# Substitutions in a nanobody against hydroxypyruvate isomerase

The target is hydroxypyruvate isomerase from Puniceispirillum: MKAVYIFMASLWLVIMPHHVSASNLDAVTKAQLQTTMITFLEEAADEAGAFGVIERDTGVRVAVFPGAIHPRIIPYGTDYFLCIEMFDAAGKKYEADFLVRNGTNGWMVVDVMMNQRDLLRKAIANSGS

The starting binder is a nanobody (VHH): QVQLVESGGGLVQAGGSLRLSCAASGFIFSKSYLYWYRQAPGKEREWVAAIISSGGYTRYADSVKGRFTISRDNAKNTVYLQMNSLKPEDTAVYYCNVLGRTLSGPAAQYWGQGTQVTVSA

The predicted pose of the binder on its target:
């Protein structure tokens, strides 16, 4: 009886601590972050389902649609970056990076970086300070 | 609770037609973004078509414009892809994708398991 429990405990240790130690986010937190980004897009969408951004080089408002969510979530201090592909009317792809913060009233989008991968790279590089 | 089931794939000769279906359950379907994507062997997955909430707004990749039509039936919670004038370059696994709020609460994006389309020369 005690030998069987030791074997079961060993199997439990192999399954739980070794596999979980590679992740900093649990499934519930990932779902909350993704829900926050998707809810922002739903609420900001116009009647055609488009999300508007001001293009940095031209100052022109560009209507974009969400696409595939990138699975990696990047910590930034106590905040998180989430990435999603977006498309304009011509099918041009944009990389959108959403900064999501657990604010006073729950998770919220606090910044949107459209096609600013250089700025994202700089932000990540400085987050360790 | 969320389930996406694609059907309608198969083998077809160039110039032929296929109609793909995706039955989606577990979403607030009328407010969801509905997509078809495809992935050919050794290539990145690419967007093919989109139909946006309420079914009034459609978008297509340039490679399929005029040949493919996305549509939805809200009563059946089903999105369709009518594929006409098929070319060998259309050979891929086709994935249904839904982005929206689930009936259980969280908003999410889900992928179907895919249906194979093979277009012979």
């Amino acid at each position: 009886m005690k030998a069987v429990y030791i074997f079961m405990a060993s199997l439990w240790l192999v399954i739980m601590p070794h596999h979980v130690s590679a992740s900093n986010l649990d499934a519930v937190t990932k779902a909350q972050l993704q829900t926050t980004m998707i809810t922002f897009l739903e609420e900001a969408a116009d009647e055609a389902g488009a999300f508007g951004v001001i293009e940095r080089d031209t100052g022109v408002r560009v209507a974009v649609f969400p696409g595939a969510i990138h699975p990696r979530i990047i910590p930034y201090g106590t905040d998180y970056f989430l990435c999603i592909e977006m498309f304009d009317a011509a099918g041009k792809k944009y990389e959108a990076d959403f900064l999501v913060r657990n604010g006073t009233n729950g998770w919220m989008v606090v910044d949107v970086m459209m096609n600013q991968r250089d700025l994202l790279r700089k932000a990540i590089a400085n987050s360790g300070s | 609770q969320v389930q996406l089931v694609e059907s309608g794939g198969g083998l077809v000769q160039a110039g032929g037609s296929l109609r793909l279906s995706c039955a989606a359950s577990g979403f607030i379907f009328s407010k969801s973004y509905l997509y078809w994507y495809r992935q050919a062997p050794g290539k990145e997955r690419e967007w093919v078509a989109a139909i946006i909430s309420s079914g009034g707004y459609t978008r297509y990749a340039d490679s399929v414009k005029g040949r493919f039509t996305i549509s939805r039936d809200n009563a059946k919670n089903t999105v369709y892809l009518q594929m006409n004038s098929l070319k060998p370059e259309d050979t891929a696994v086709y994935y249904c994708n839904v982005l929206g709020r689930t009936l259980s609460g969280p908003a999410a994006q889900y992928w179907g398991q895919g249906t194979q389309v093979t277009v012979s020369a």

The site combines a helical stretch of the target, carrying T35, I38, T39 and E42, with a largely strand-built surface that includes G49, F65 through I69, and F87. The binder's CDR3 reaches the helical part, while CDR1, CDR2 and framework residues cover the strands. Numbering is sequential along each chain and follows no antibody scheme. All structures here are models, so every effect on binding is a prediction rather than a measurement.

Each round alters the reference, meaning the best design so far.

## 1. Y35->H

Binder Y35, in CDR1, hydrogen-bonds to the backbone of target P66. What happens with histidine in its place?

Predicted binding is improved, and this design becomes the reference. H35 keeps the bond and rests against target G67. Binder Y37 gains a hydrogen bond to target E85, while binder Q109 loses one to the G67 backbone. The smaller ring may let the surfaces settle together better.

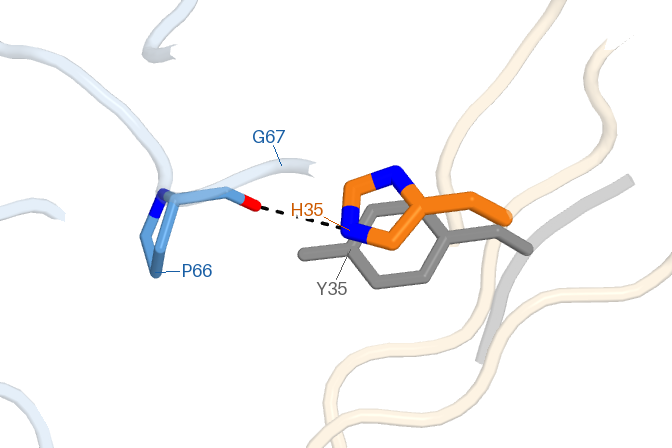
Y35->H beside target P66 and G67, with the old side chain gray, the new one orange and target residues blue. The close-ups each come from a single predicted structure, whose polar contacts are dashed; a bond that most other predictions lack is treated as absent in the text.

## 2. L99->N

In CDR3, L99 lies against target P66 and I69. How does asparagine, similar in size but polar, fare?

Computed binding goes down sharply, and leucine stays. The variant has no reliably modeled pose, so its contacts are unknown. An amide probably pays to shed water among these nonpolar neighbors.

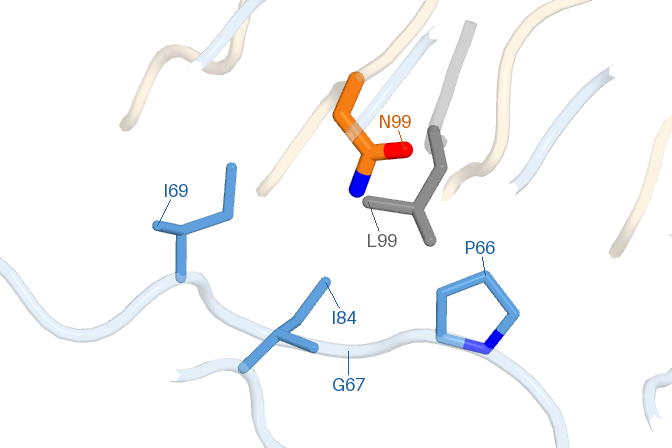
L99->N with target P66, G67, I69 and I84.

## 3. R59->S

R59 of CDR2 contacts target F65 and A89. What follows from shortening it to serine?

Predicted binding is essentially unchanged, and the reference stands. S59 touches A89 and hydrogen-bonds to the backbones of target D88 and G91, while binder Y57 shifts from target A48 to F65 and A89. These gains may just offset the loss of arginine's packing.

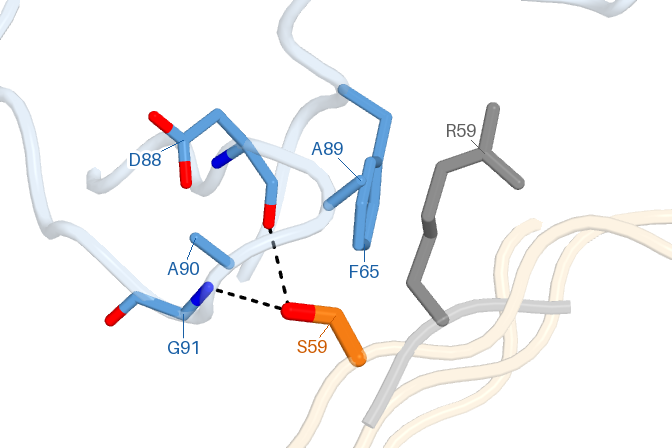
R59->S with target F65, D88, A89 and G91.

## 4. S30->D

S30, in CDR1, has no lasting contact with the target. Does a negative charge here matter?

The variant scores above the reference and replaces it. D30 makes no lasting contact either, although binder Y33 now touches target F65. The effect may be indirect, and the contacts do not establish a cause.

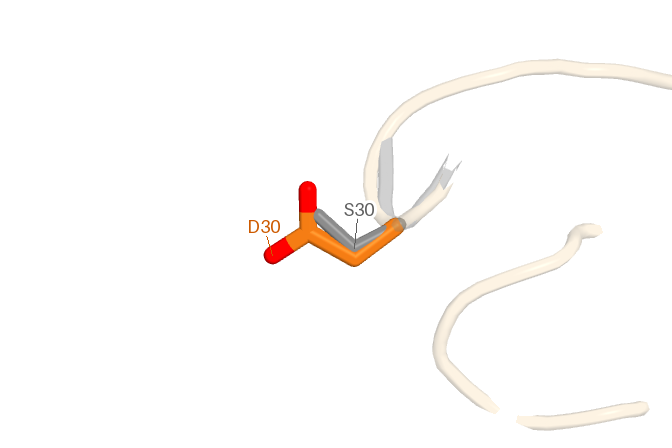
S30->D, with no target residue near enough to draw.

## 5. N97->E

N97 of CDR3 only grazes target A68. What does the longer, charged glutamate do?

It is predicted to destabilize the complex severely and is dropped. No dependable pose emerges. One possible reason is that a carboxylate becomes buried near the target's backbone without a compensating partner.

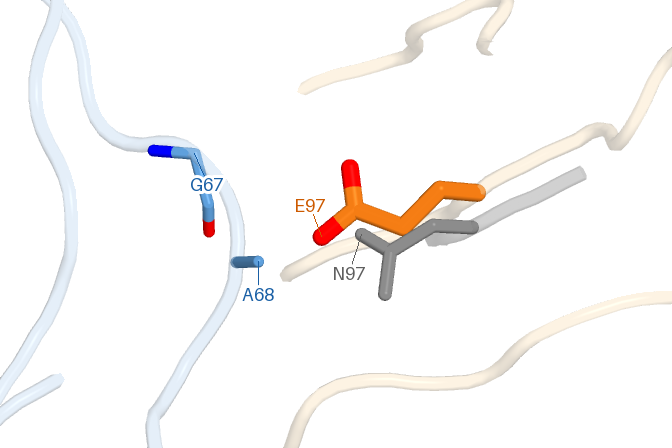
N97->E with target G67 and A68.

## 6. Y33->A + I51->V

Y33 in CDR1 hydrogen-bonds to the backbone of target G49 and lies against G49, F65 and P66. I51 in CDR2 just brushes F65. What if both shrink?

Predicted binding is reduced, and neither substitution is kept. Neither new residue holds a target contact, and binder H35 loses its packing against target G67. Removing the aromatic ring seems the likelier cause, but the pair cannot be separated.

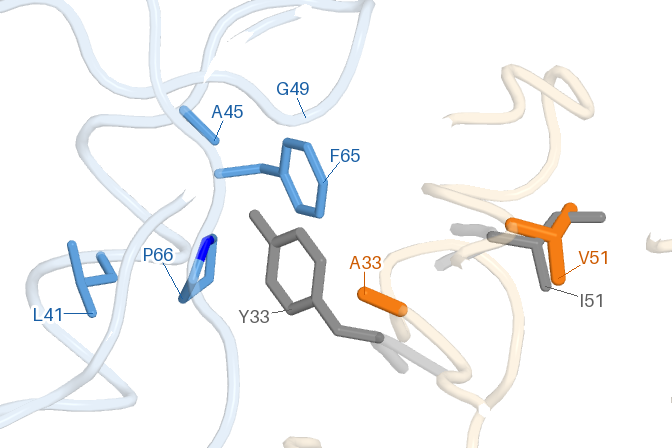
Y33->A + I51->V with nearby target residues, including G49, F65 and P66.

## 7. P106->S

P106 in CDR3 sits against target T35. How does the more flexible serine compare?

It scores about level with the reference, which keeps proline. S106 hardly reaches T35, while binder R101 gains a hydrogen bond to target T39. Either the proline contact is worth little or the new bond compensates.

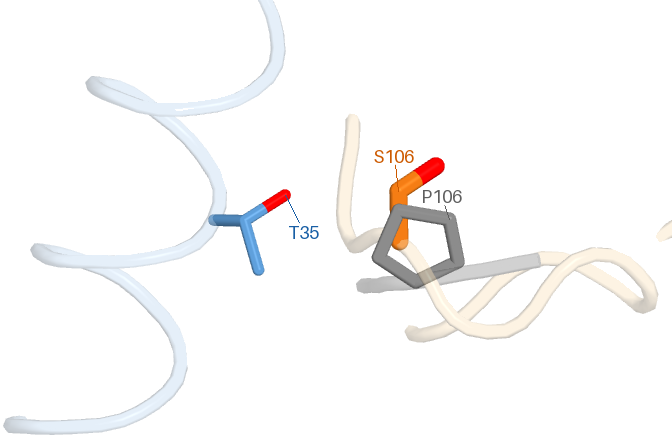
P106->S beside target T35.

## 8. S53->G + R59->I

Within CDR2, S53 has no persistent target contact, and R59 touches target F65 and A89. What do glycine and isoleucine do together?

Computed binding goes up, and both enter the reference. G53 stays out of contact, whereas I59 packs against target F65, F87 and A89. Binder Y57 moves from target A48 to F65, which binder A50 no longer touches. A branched hydrocarbon plausibly suits the two phenylalanines, though glycine could also contribute through loop shape.

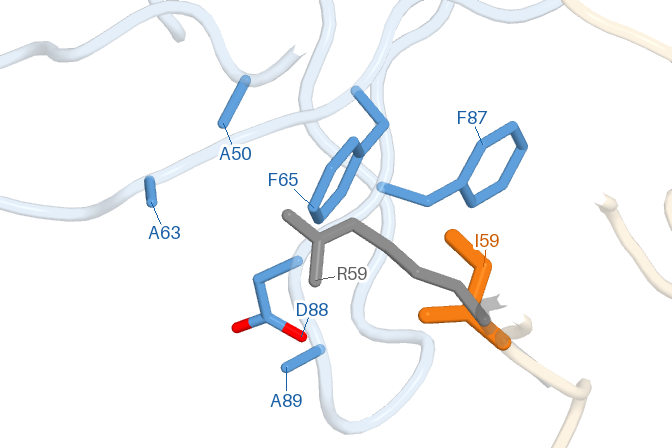
R59->I with surrounding target residues, including F65, F87 and A89.

## 9. G55->D

G55 in CDR2 makes no regular contact with the target. What is the effect of aspartate?

Predicted binding is about the same, so glycine remains. D55 also finds no partner, and its charge probably stays in solvent.

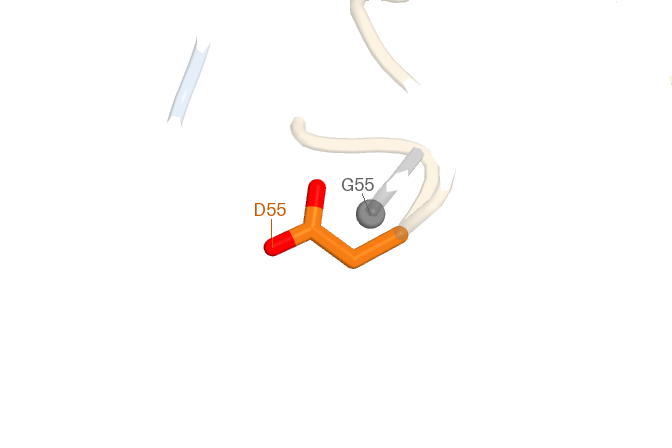
G55->D, with no target residue within drawing range.

## 10. H35->Y + I59->R

Binder H35 bonds to the target P66 backbone and touches G67, while binder I59 meets target F65, F87 and A89. What if both return to their starting identities?

The variant scores far below the reference and is discarded. Y35 keeps the backbone bond, but R59 touches only F65. Binder Y37 loses its packing against target A68 and its bond to E85. Both patches appear to fit less well, though this round cannot apportion the loss.

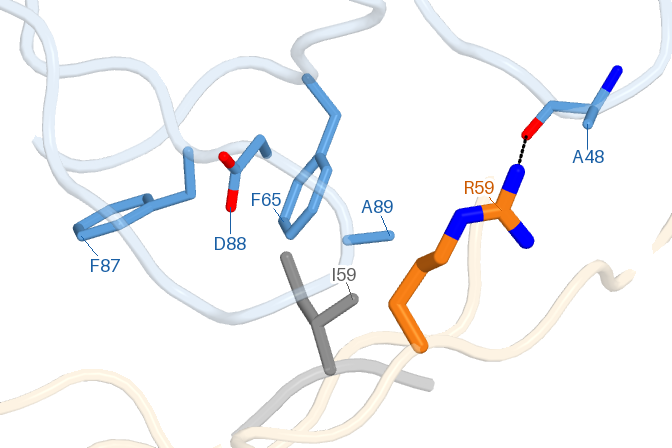
I59->R with neighboring target residues, including F65, F87 and A89.

## 11. Y57->F

Y57 of CDR2 leans on target F65. Does removing its hydroxyl make a difference?

Computed binding holds roughly steady, and tyrosine is retained. F57 contacts target F65 and A89, suggesting that the ring provides whatever this position contributes.

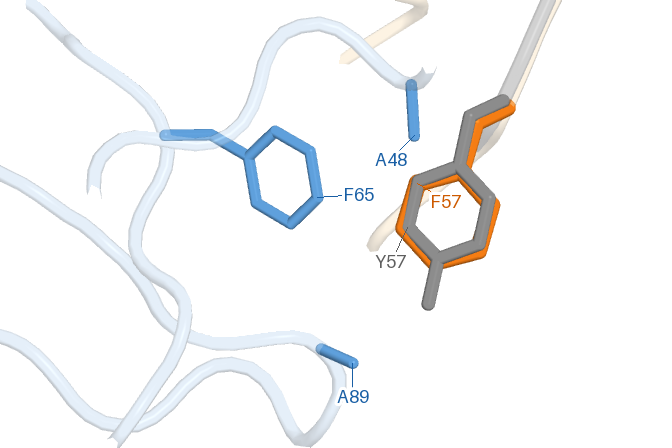
Y57->F with target A48, F65 and A89.

## 12. H35->Y

Binder H35 still bonds to the target P66 backbone and touches G67. What does tyrosine do alone?

Predicted binding is greatly reduced, so histidine stays. Y35 keeps the bond and packs against both residues, but binder I59 loses target F87 and binder L99 loses target I69. The larger ring may prop the interface apart elsewhere. This agrees with round 1 and could account for round 10 without any cost from arginine.

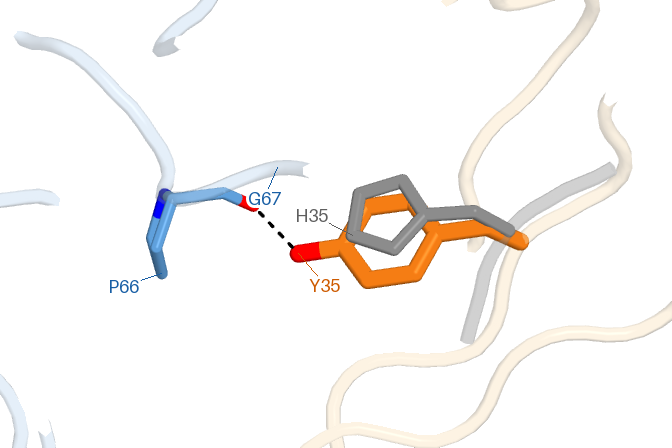
H35->Y beside target P66 and G67.

## 13. Y33->I + R101->Y

Binder Y33 bonds to the target G49 backbone and rests on G49 and P66. R101 in CDR3 forms a salt bridge with target E42. How does replacing both turn out?

The pair is predicted to destabilize the complex strongly and is set aside. I33 retains only the P66 contact. Y101 touches and hydrogen-bonds to E42 but cannot match its charge. Lost aromatic packing, the lost salt bridge or both may be responsible.

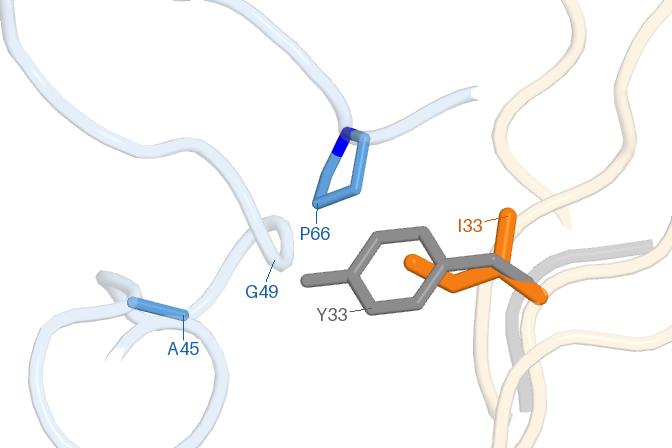
Y33->I with target A45, G49 and P66.

## 14. H35->N

What happens when asparagine replaces binder H35, which contacts target G67 and bonds to the P66 backbone?

Predicted binding is effectively unchanged, and the reference keeps histidine. N35 preserves the bond without the G67 packing, and binder Y33 loses its contacts with target G49. Taken with the tyrosine results, this suggests that position 35 suits a compact hydrogen-bond donor.

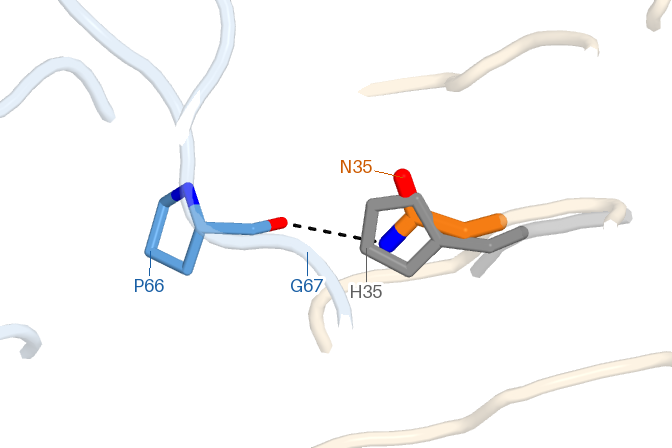
H35->N beside target P66 and G67.

## 15. Q109->Y

Q109 in CDR3 lies against target A68 and I69 and hydrogen-bonds to the I69 backbone. How does tyrosine perform here?

Computed binding goes down, and glutamine stays. Y109 makes the same contacts, so they do not explain the loss. A rigid, bulky ring may be harder to accommodate.

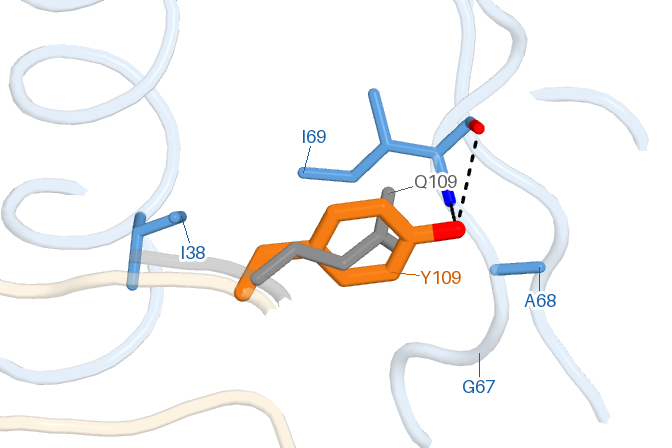
Q109->Y with target I38, G67, A68 and I69.

## 16. I52->Y

I52 in CDR2 touches target F65. What comes of making it aromatic?

The variant scores about even with the reference and is not adopted. Y52 also packs against F65, which apparently accepts either kind of nonpolar surface.

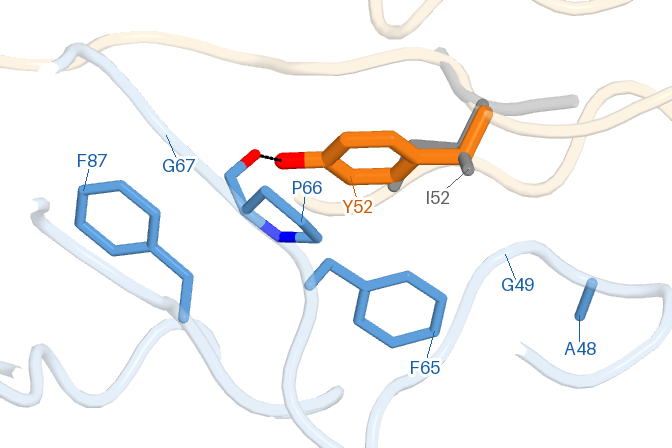
I52->Y with nearby target residues, including G49, F65 and F87.

## 17. P106->S

Binder P106 still contacts target T35, but the reference now carries G53 and I59. How does serine fare in this setting?

Predicted binding is again about unchanged, and proline remains. S106 has no lasting target contact and no compensating bond appears, so the proline's packing probably matters little.

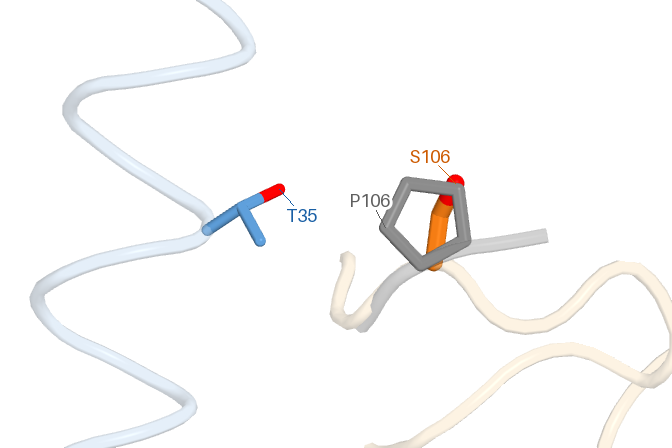
P106->S next to target T35.

## The resulting design and what the target favors

The best design comes from round 8 and carries S30->D + Y35->H + S53->G + R59->I. Its predicted binding is far better than that of the start, and its interface is modeled with confidence.

Its sequence is: QVQLVESGGGLVQAGGSLRLSCAASGFIFDKSYLHWYRQAPGKEREWVAAIIGSGGYTIYADSVKGRFTISRDNAKNTVYLQMNSLKPEDTAVYYCNVLGRTLSGPAAQYWGQGTQVTVSA

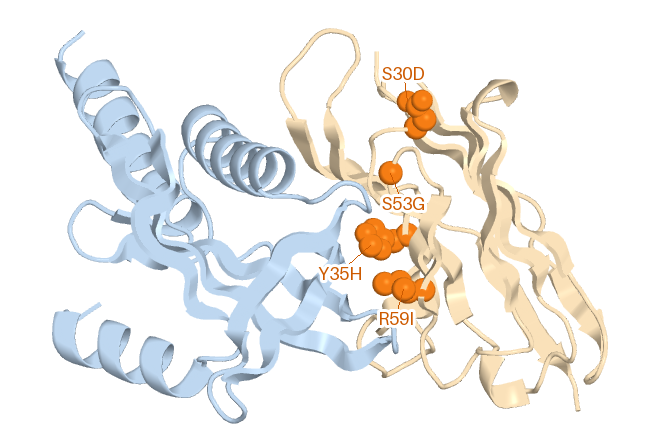
The whole final complex, with the target pale blue, the binder pale orange and side chains that differ from the start as orange spheres.

The predictions favor a binder that hydrogen-bonds to the target's backbone from P66 to I69, using binder H35, Y37 and Q109. The clearest preference is for a compact donor at position 35, either histidine or asparagine. Around target F65, F87 and A89, the favored design offers nonpolar surface from binder W47, I52, Y57 and I59. Positions 52 and 57 tolerate the aromatic alternatives tried, and the gain with I59 is seen only alongside G53.

The predictions also favor keeping binder L99 hydrophobic, near target I38 and I69. Retaining the binder's aromatic Y33 and its R101 salt bridge to target E42 looks prudent, though that evidence comes from paired substitutions. Binder D30 is favored despite having no lasting contact. The substitutions to avoid on the binder are tyrosine at 35 or 109, asparagine at 99 and glutamate at 97.